Designing a minibinder against HypA

The target is the bacterial hydrogenase maturation factor HypA, and the binder is a 94-residue miniprotein. Structures and outcomes here are both computed, so every effect on binding is a prediction.

Target sequence: MHELSIALNLVEIVEEAARRAGAECVVAVHLRLGAMSGVVREALEFCFPLAAQDTLLADARLEIEMVPLVLACEPCGREVRPAKGSFRCPFCGTPSAQICQGRELEVSGIEVPDSEPTVEEAETSACSGSEMDDRPGTADGKRDVGR

Starting design: VSESESYLRVTFKGGDEADQREVRRLARLFARFLERRGLRVALEATLEEEDGEPWVNMKVTPRPRDSGEPPPVYDLSIPLEQMRKLVRRLRRRQ

The predicted pose of the binder on its target:
């Protein structure tokens, strides 16, 4: 999987969406990343600031929600999370090709400054950081790539 | 090349001499850009053809100092044409 090309395409899609919303910059991009997407999170986090330079996303945070693999186990009649690297039900051992989740590579939202967010995740839209407590996951400082 | 600085190795699995010369230049500029951002990486770039299109396959190993475990290797491969556009954009901020 080519994380740099993915990051470049992602930035293009988000920048176009931000322009359609009348935004002059993007504060954050929210991404759902499936365990079976073939994309390495850390590589994408490394590539994102490179891909975003000199764009509306130049100062944007990339906030990634990892989505675990979930299979439908027909013999057990339930959804299951297999062991790492397995496509087998951990209860009965039957292999499953019915993937309920885990292939995601999708933008779930963007944050822009100074207006009501057009893409949610933010209950209070204070991008400068005067918040109560109920914030969606924040990717401040902890996502330093190259450390 | 010192371990206190970025490390660059460029190899070729094809391409004519003009393409190879261009990839050496592009990879060197990209490595210098990473260094200016304070990133210490081992960058290995390989020019090869994929589906009739020249690609620059890059493996980036972040700051390799450890007690035994090899660091992750990131695959930053892109088409050569996309590499040209990226490096040109990154140079505008020098």
């Amino acid at each position: 999987m080519h994380e740099l090309s993915i990051a470049l395409n992602l930035v293009e899609i988000v920048e176009e969406a931000a322009r359609r919303a009348g935004a002059e910059c993007v504060v954050a991009v929210h991404l759902r990343l499936g365990a079976m997407s073939g994309v390495v999170r850390e590589a994408l986090e490394f590539c994102f600031p490179l891909a975003a330079q000199d764009t509306l996303l130049a100062d944007a945070r990339l906030e990634i929600e990892m989505v675990p693999l979930v299979l439908a186990c027909e013999p057990c009649g339930r959804e299951v999370r297999p062991a790492k690297g397995s496509f087998r039900c951990p209860f009965c051992g039957t292999p499953s090709a019915q993937i309920c989740q885990g292939r995601e590579l999708e933008v779930s939202g963007i944050e822009v400054p100074d207006s009501e967010p057009t893409v949610e995740e933010a209950e209070t839209s204070a991008c400068s950081g005067s918040e109560m407590d109920d914030r969606p996951g924040t990717a401040d400082g902890k996502r330093d790539v190259g450390r | 090349v010192s371990e206190s600085e970025s490390y660059l190795r460029v190899t070729f699995k094809g391409g004519d001499e003009a393409d190879q010369r261009e990839v050496r230049r592009l990879a060197r500029l990209f490595a210098r850009f990473l260094e200016r951002r304070g990133l210490r990486v081992a960058l290995e770039a390989t020019l090869e053809e994929e589906d009739g299109e020249p690609w620059v396959n890059m493996k980036v190993t972040p700051r390799p100092r450890d007690s035994g475990e090899p660091p992750p290797v990131y695959d930053l491969s892109i088409p050569l044409e996309q590499m040209r556009k990226l490096v040109r954009r990154l140079r505008r901020r020098q």

The binder meets a largely helical site with two helices and part of its sheet. Its first helix rests on the target's Leu50 and Gln53, while its third and fourth strands cover the target's His2, Leu4, Phe46 and Cys47. Its second helix adds hydrogen bonds to the target's Ser5 and the backbone of Ala51 and Gln53, and a salt bridge runs from binder Arg92 to target Asp54. Each variant edits the binder and is compared with the best design so far.

1. Changing arginine 37 to asparagine and glutamine 82 to aspartate is predicted to weaken binding. Arg37 hydrogen-bonds to the target's Gln53, and Gln82 to its Ser5. The shorter replacements may not reach these partners, though the variant yields no reliable pose in which to check.

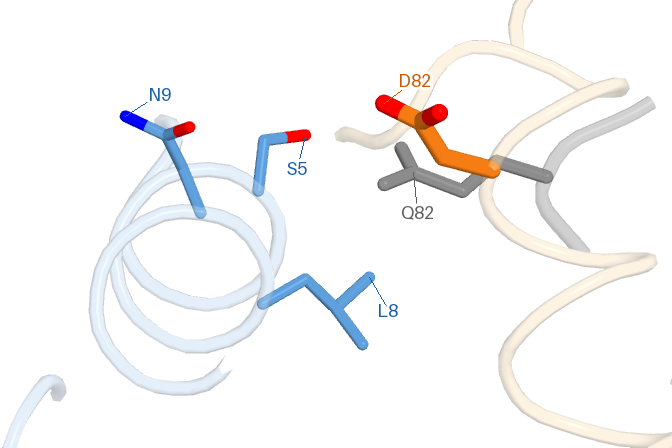
Glutamine 82 to aspartate near target Ser5, Leu8 and Asn9, with the old side chain gray, the new one orange and target residues blue. Here and below, any dashes link polar atoms that lie close in one sampled model; the text goes by what most predictions agree on, which may be fewer bonds.

2. Phenylalanine 30 to leucine, with arginine 93 to leucine, is predicted to be tolerated, leaving affinity about level. Leu30 still packs against the target's Leu50, and Leu93 touches its Gln53 and now Asp54. New packing elsewhere on Leu50 may offset the loss of Arg37's hydrogen bond. The starting design stays.

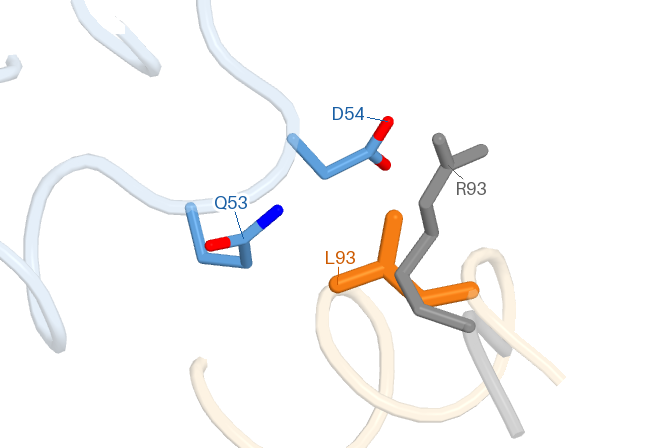
Arginine 93 to leucine beside target Gln53 and Asp54.

3. With isoleucine 78 to methionine and leucine 86 to valine, predicted affinity is lower. Both original residues pack against the target's Leu4, and the variant cannot be placed with confidence. Flexible methionine and shorter valine may cover that hydrophobic spot less snugly.

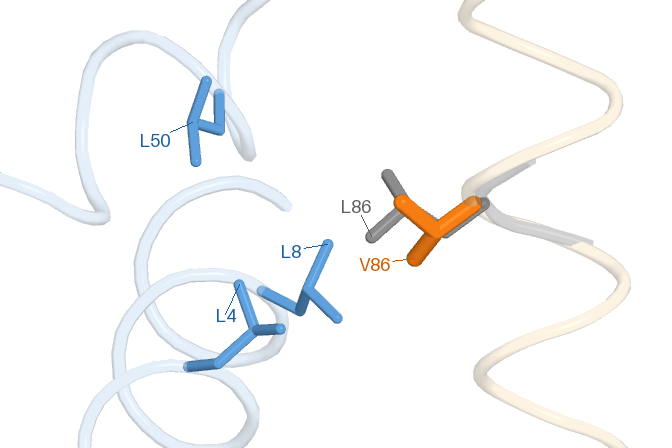
Leucine 86 to valine, laid onto the earlier pose, with target Leu4, Leu8 and Leu50.

4. Aspartate 75 to glutamate plus leucine 76 to alanine is expected to reduce affinity. In the fourth strand, Asp75 only grazes the target's Met1 and Glu3, whereas Leu76 sits on its Phe46 and Cys47. Alanine probably leaves a gap, but no dependable complex emerges.

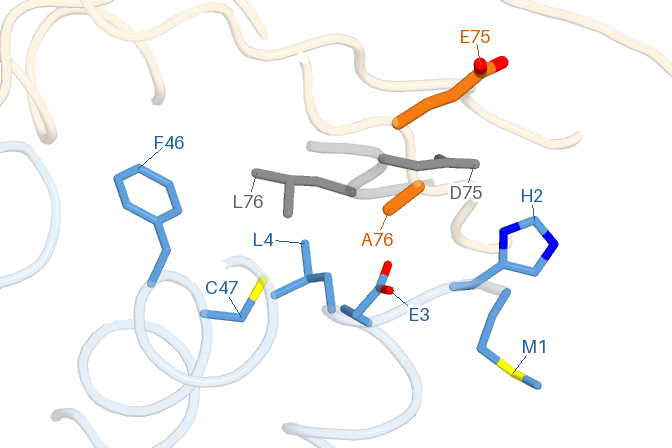
Leucine 76 to alanine and aspartate 75 to glutamate, laid onto the earlier pose, near target Glu3, Phe46 and Cys47.

5. Pairing aspartate 75 to glutamate with glutamine 82 to aspartate is predicted to be damaging, and the pose is uncertain. Aspartate could lose Gln82's hold on the target's Ser5 and Leu8, while glutamate could bring negative charge closer to its Glu3. Neither edit is tested alone.

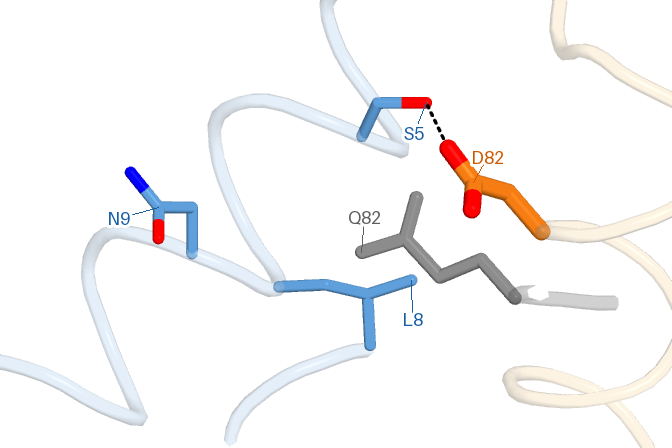
Glutamine 82 to aspartate with target Ser5, Leu8 and Asn9.

6. Predicted affinity is lower for phenylalanine 30 to arginine with aspartate 75 to asparagine. Phe30 lies against the target's Leu50, a nonpolar surface that probably suits a charged group poorly. With no settled pose, the part played by peripheral Asn75 is unclear.

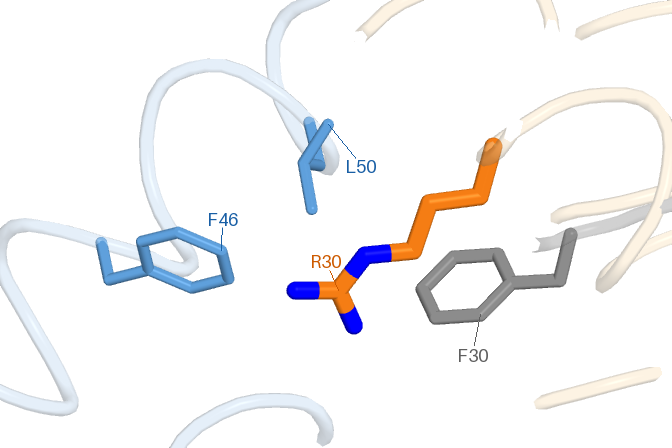
Phenylalanine 30 to arginine near target Phe46 and Leu50.

7. Tyrosine 74 to tryptophan and leucine 90 to arginine together are predicted to weaken binding. Tyr74 fits against the target's Glu42, Ala43 and Phe46, and Leu90 against its Gln53. A wider ring or an added charge may disturb that fit, and the variant finds no convincing position.

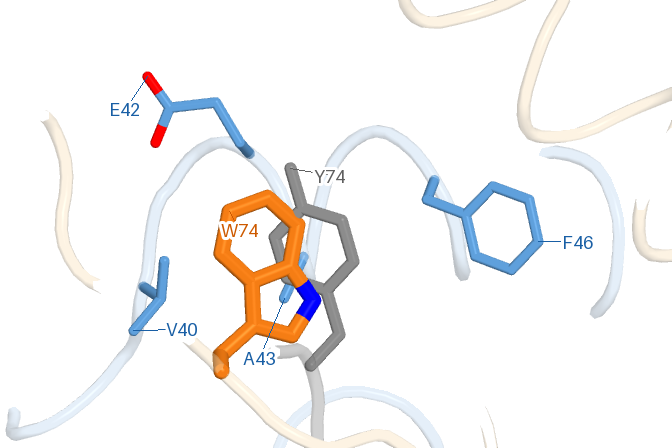
Tyrosine 74 to tryptophan among target Val40, Glu42, Ala43 and Phe46.

8. Leucine 34 to tryptophan, alongside arginine 89 to tyrosine, is expected to reduce affinity. Leu34 packs on the target's Leu50, where tryptophan may be too bulky. Arg89 hydrogen-bonds to the target backbone at Ala51 and Gln53, an arrangement that a single tyrosine hydroxyl is unlikely to reproduce. The placement is unresolved.

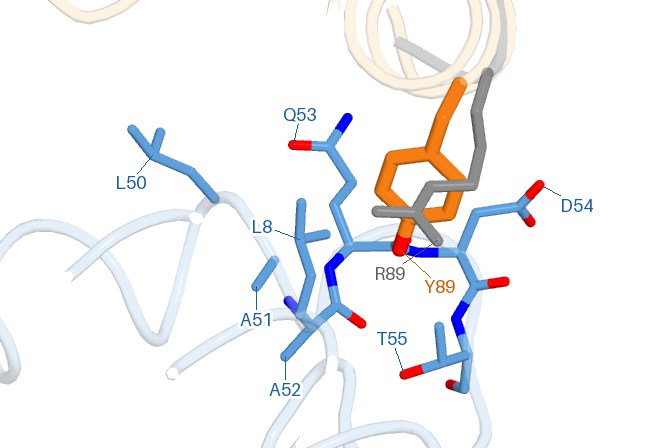
Arginine 89 to tyrosine, laid onto the earlier pose, beside target Leu50 through Thr55.

9. Phenylalanine 30 to tyrosine with lysine 85 to arginine is predicted to strengthen binding greatly. Tyr30 keeps the contact with the target's Leu50, and position 85 has no steady partner before or after, so these contacts do not explain the gain. The interface shifts around them: Phe33 reaches the target's Pro49, Leu34 moves from its Leu50 to Phe46, and Arg89 adds a hydrogen bond to the Leu50 backbone. Leu86 leaves the target's Leu4, and Arg92's salt bridge disappears. Both edits are carried forward.

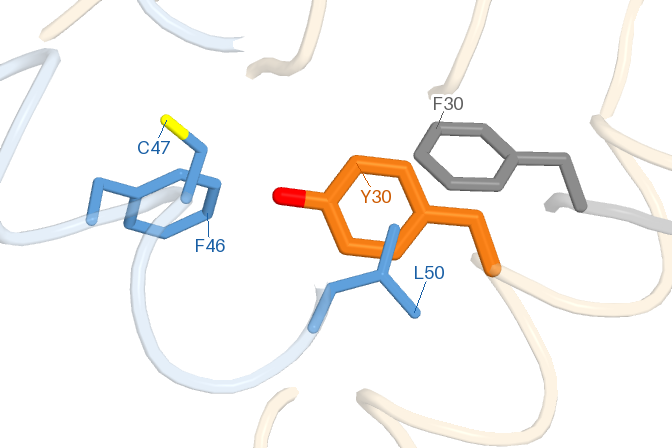
Phenylalanine 30 to tyrosine with target Phe46, Cys47 and Leu50.

10. With valine 60 to isoleucine and proline 79 to valine, predicted affinity is far lower. Val60, in the third strand, packs on the target's Phe46, while loop residue Pro79 just brushes its Ser5. Extra bulk at 60 may crowd the ring, though no trustworthy pose supports this.

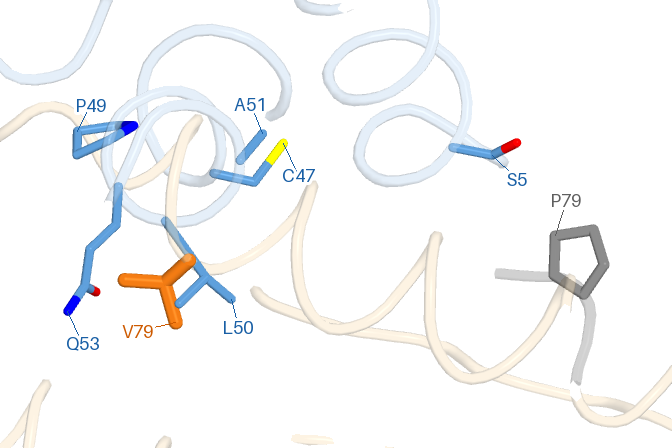
Proline 79 to valine, laid onto the earlier pose, with target residues including Ser5 and Leu50.

11. Tryptophan 55 to histidine plus leucine 86 to isoleucine is predicted to be very damaging, with no clear binding arrangement. Histidine offers less surface than Trp55 to the target's His2. Leu86 now packs on the target's Leu8 and Leu50, and isoleucine, branched near the backbone like valine, may fit this helical position poorly.

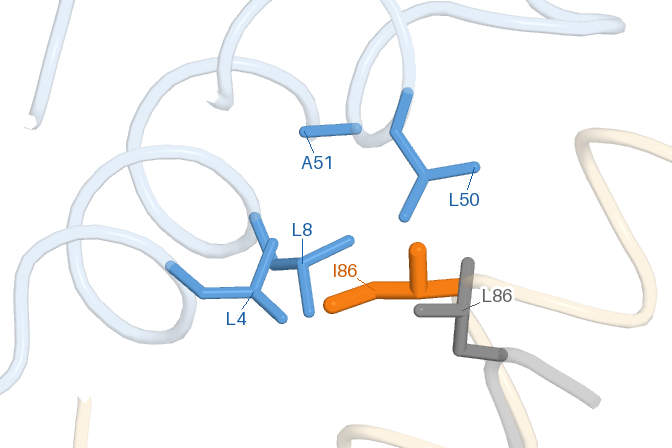
Leucine 86 to isoleucine, laid onto the earlier pose, with target Leu4, Leu8, Leu50 and Ala51.

12. Changing valine 60 to tyrosine and serine 77 to tyrosine is expected to reduce affinity sharply. Val60 abuts the target's Phe46, and Ser77 touches its His2 while making a backbone hydrogen bond with its Ser5. Large rings may not fit such close quarters, and the complex is poorly defined.

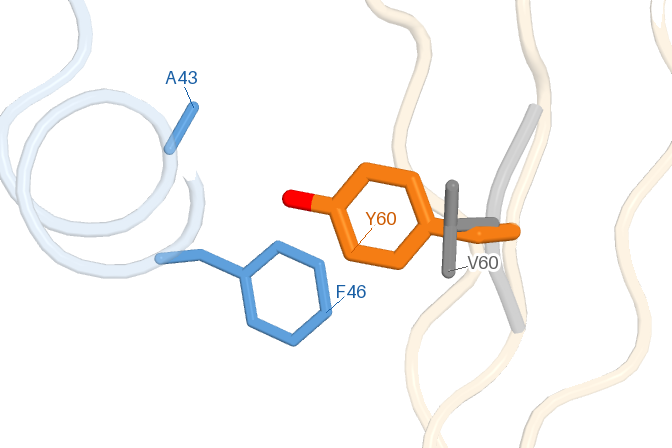
Valine 60 to tyrosine, laid onto the earlier pose, near target Ala43 and Phe46.

13. Proline 64 to arginine with proline 79 to serine is expected to enhance affinity. Neither new residue steadily contacts the target, so the effect is probably indirect, perhaps through a freer backbone. Ile78 trades the target's Leu8 for Ser5, Gln82 gains a hydrogen bond to the Ser5 backbone, and Leu39 loosens from the target's Phe46. This becomes the best design so far.

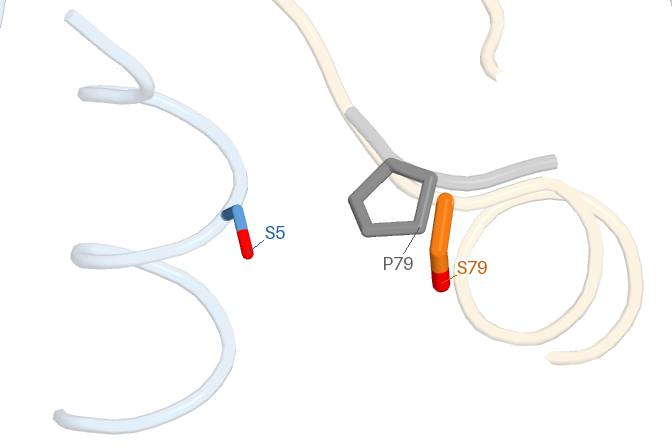
Proline 79 to serine beside target Ser5.

14. Predicted affinity is much lower with leucine 76 to alanine and arginine 91 to methionine, and the pose is again doubtful. Leu76 packs on the target's Cys47, whereas Arg91 has no steady partner. Lost packing at 76 is the likelier cause, echoing variant 4.

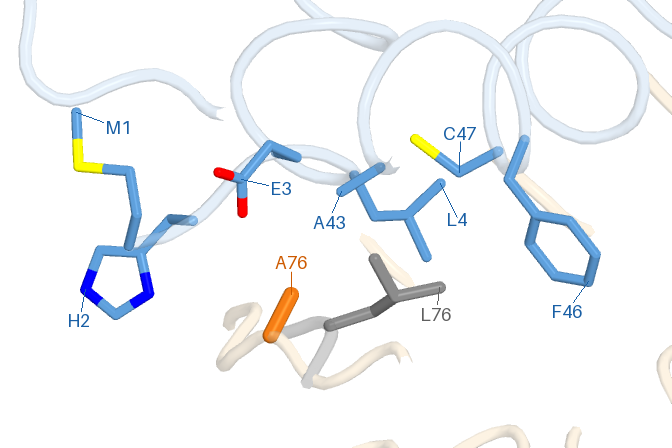
Leucine 76 to alanine, laid onto the earlier pose, near target Leu4, Phe46 and Cys47.

15. Isoleucine 78 to glutamine with arginine 89 to tyrosine is predicted to weaken binding severely. Glutamine would put a polar group where Ile78 meets the target's Leu4. Tyrosine would probably forfeit Arg89's hydrogen bonds to the target backbone at Leu50, Ala51 and Gln53. No credible pose separates these effects.

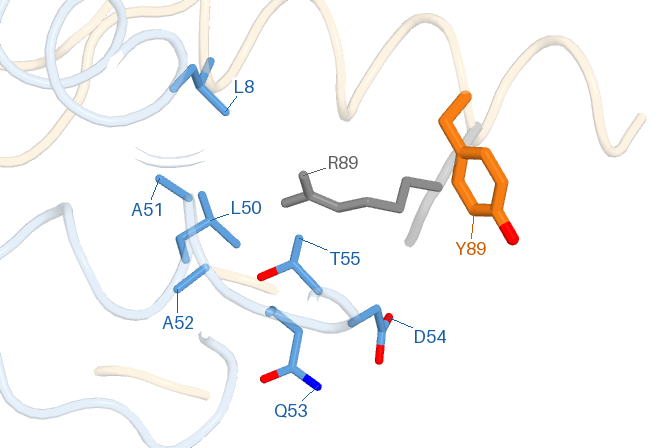
Arginine 89 to tyrosine, laid onto the earlier pose, with target Leu8 and Leu50 through Thr55.

16. Leucine 39 to tyrosine together with leucine 76 to phenylalanine is predicted to be advantageous. In the second strand, Tyr39 packs on the target's Phe46, which leucine only skimmed. Phe76 extends beyond the target's Cys47 to its Glu3, Leu4, Ala43 and Phe46, suggesting that the rings fill spare room. Ser77 gives up the target's His2 but gains a backbone hydrogen bond with its Met1. Both edits are kept.

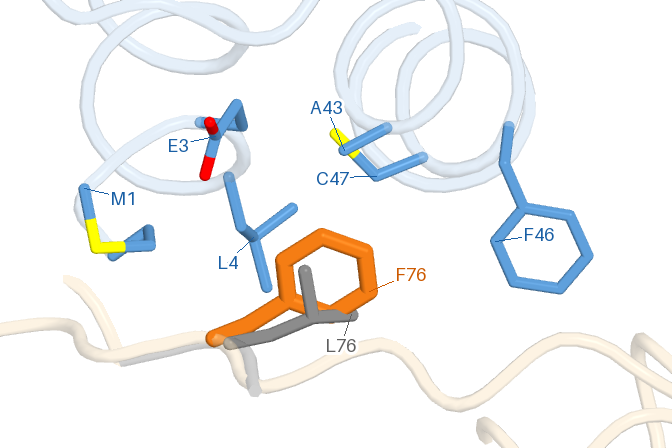
Leucine 76 to phenylalanine, with the old binder laid onto the new pose, among target Glu3, Leu4, Ala43, Phe46 and Cys47.

17. Leucine 34 to phenylalanine with serine 79 to arginine is predicted to be highly damaging. Leu34 adjoins the target's Phe46, where another ring may cause crowding. Ser79 has no steady contact, and without a reliable pose arginine's role is unknown.

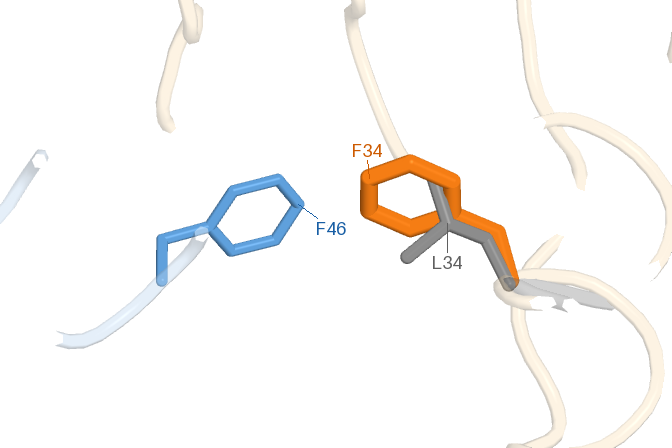
Leucine 34 to phenylalanine, laid onto the earlier pose, beside target Phe46.

Variant 16 is the best design overall, with a confidently modeled interface and a predicted affinity far above the start. It carries Tyr30, Tyr39, Arg64, Phe76, Ser79 and Arg85, the last now forming a salt bridge with the target's Glu12.

Final design: VSESESYLRVTFKGGDEADQREVRRLARLYARFLERRGYRVALEATLEEEDGEPWVNMKVTPRRRDSGEPPPVYDFSISLEQMRRLVRRLRRRQ

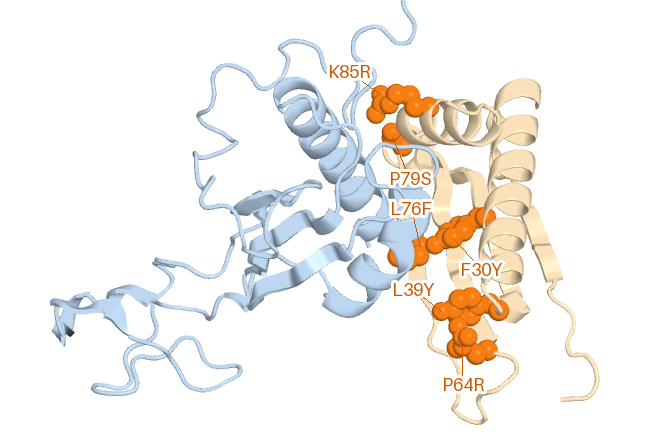
The final complex, with the target pale blue, the binder pale orange and side chains that differ from the start as orange spheres.

The predictions favor close hydrophobic cover for the target's Leu4, Phe46, Cys47 and Leu50. Aromatic residues at binder positions 30, 33, 39, 74 and 76 supply much of it, alongside Leu34, Val60 and Ile78, while Trp55 covers the target's His2 and Leu86 its Leu8. They also favor long polar side chains at the edges: Gln82 for the target's Ser5 and Asn9, Arg37 for its Gln53, and Arg89 for its backbone around Ala51.

Because edits come in pairs, advice on any single position is an inference. The predictions argue against enlarging 34 or 60, shrinking 76, placing arginine at 30, putting valine or isoleucine at 86, and trading Gln82 for aspartate or Arg89 for tyrosine.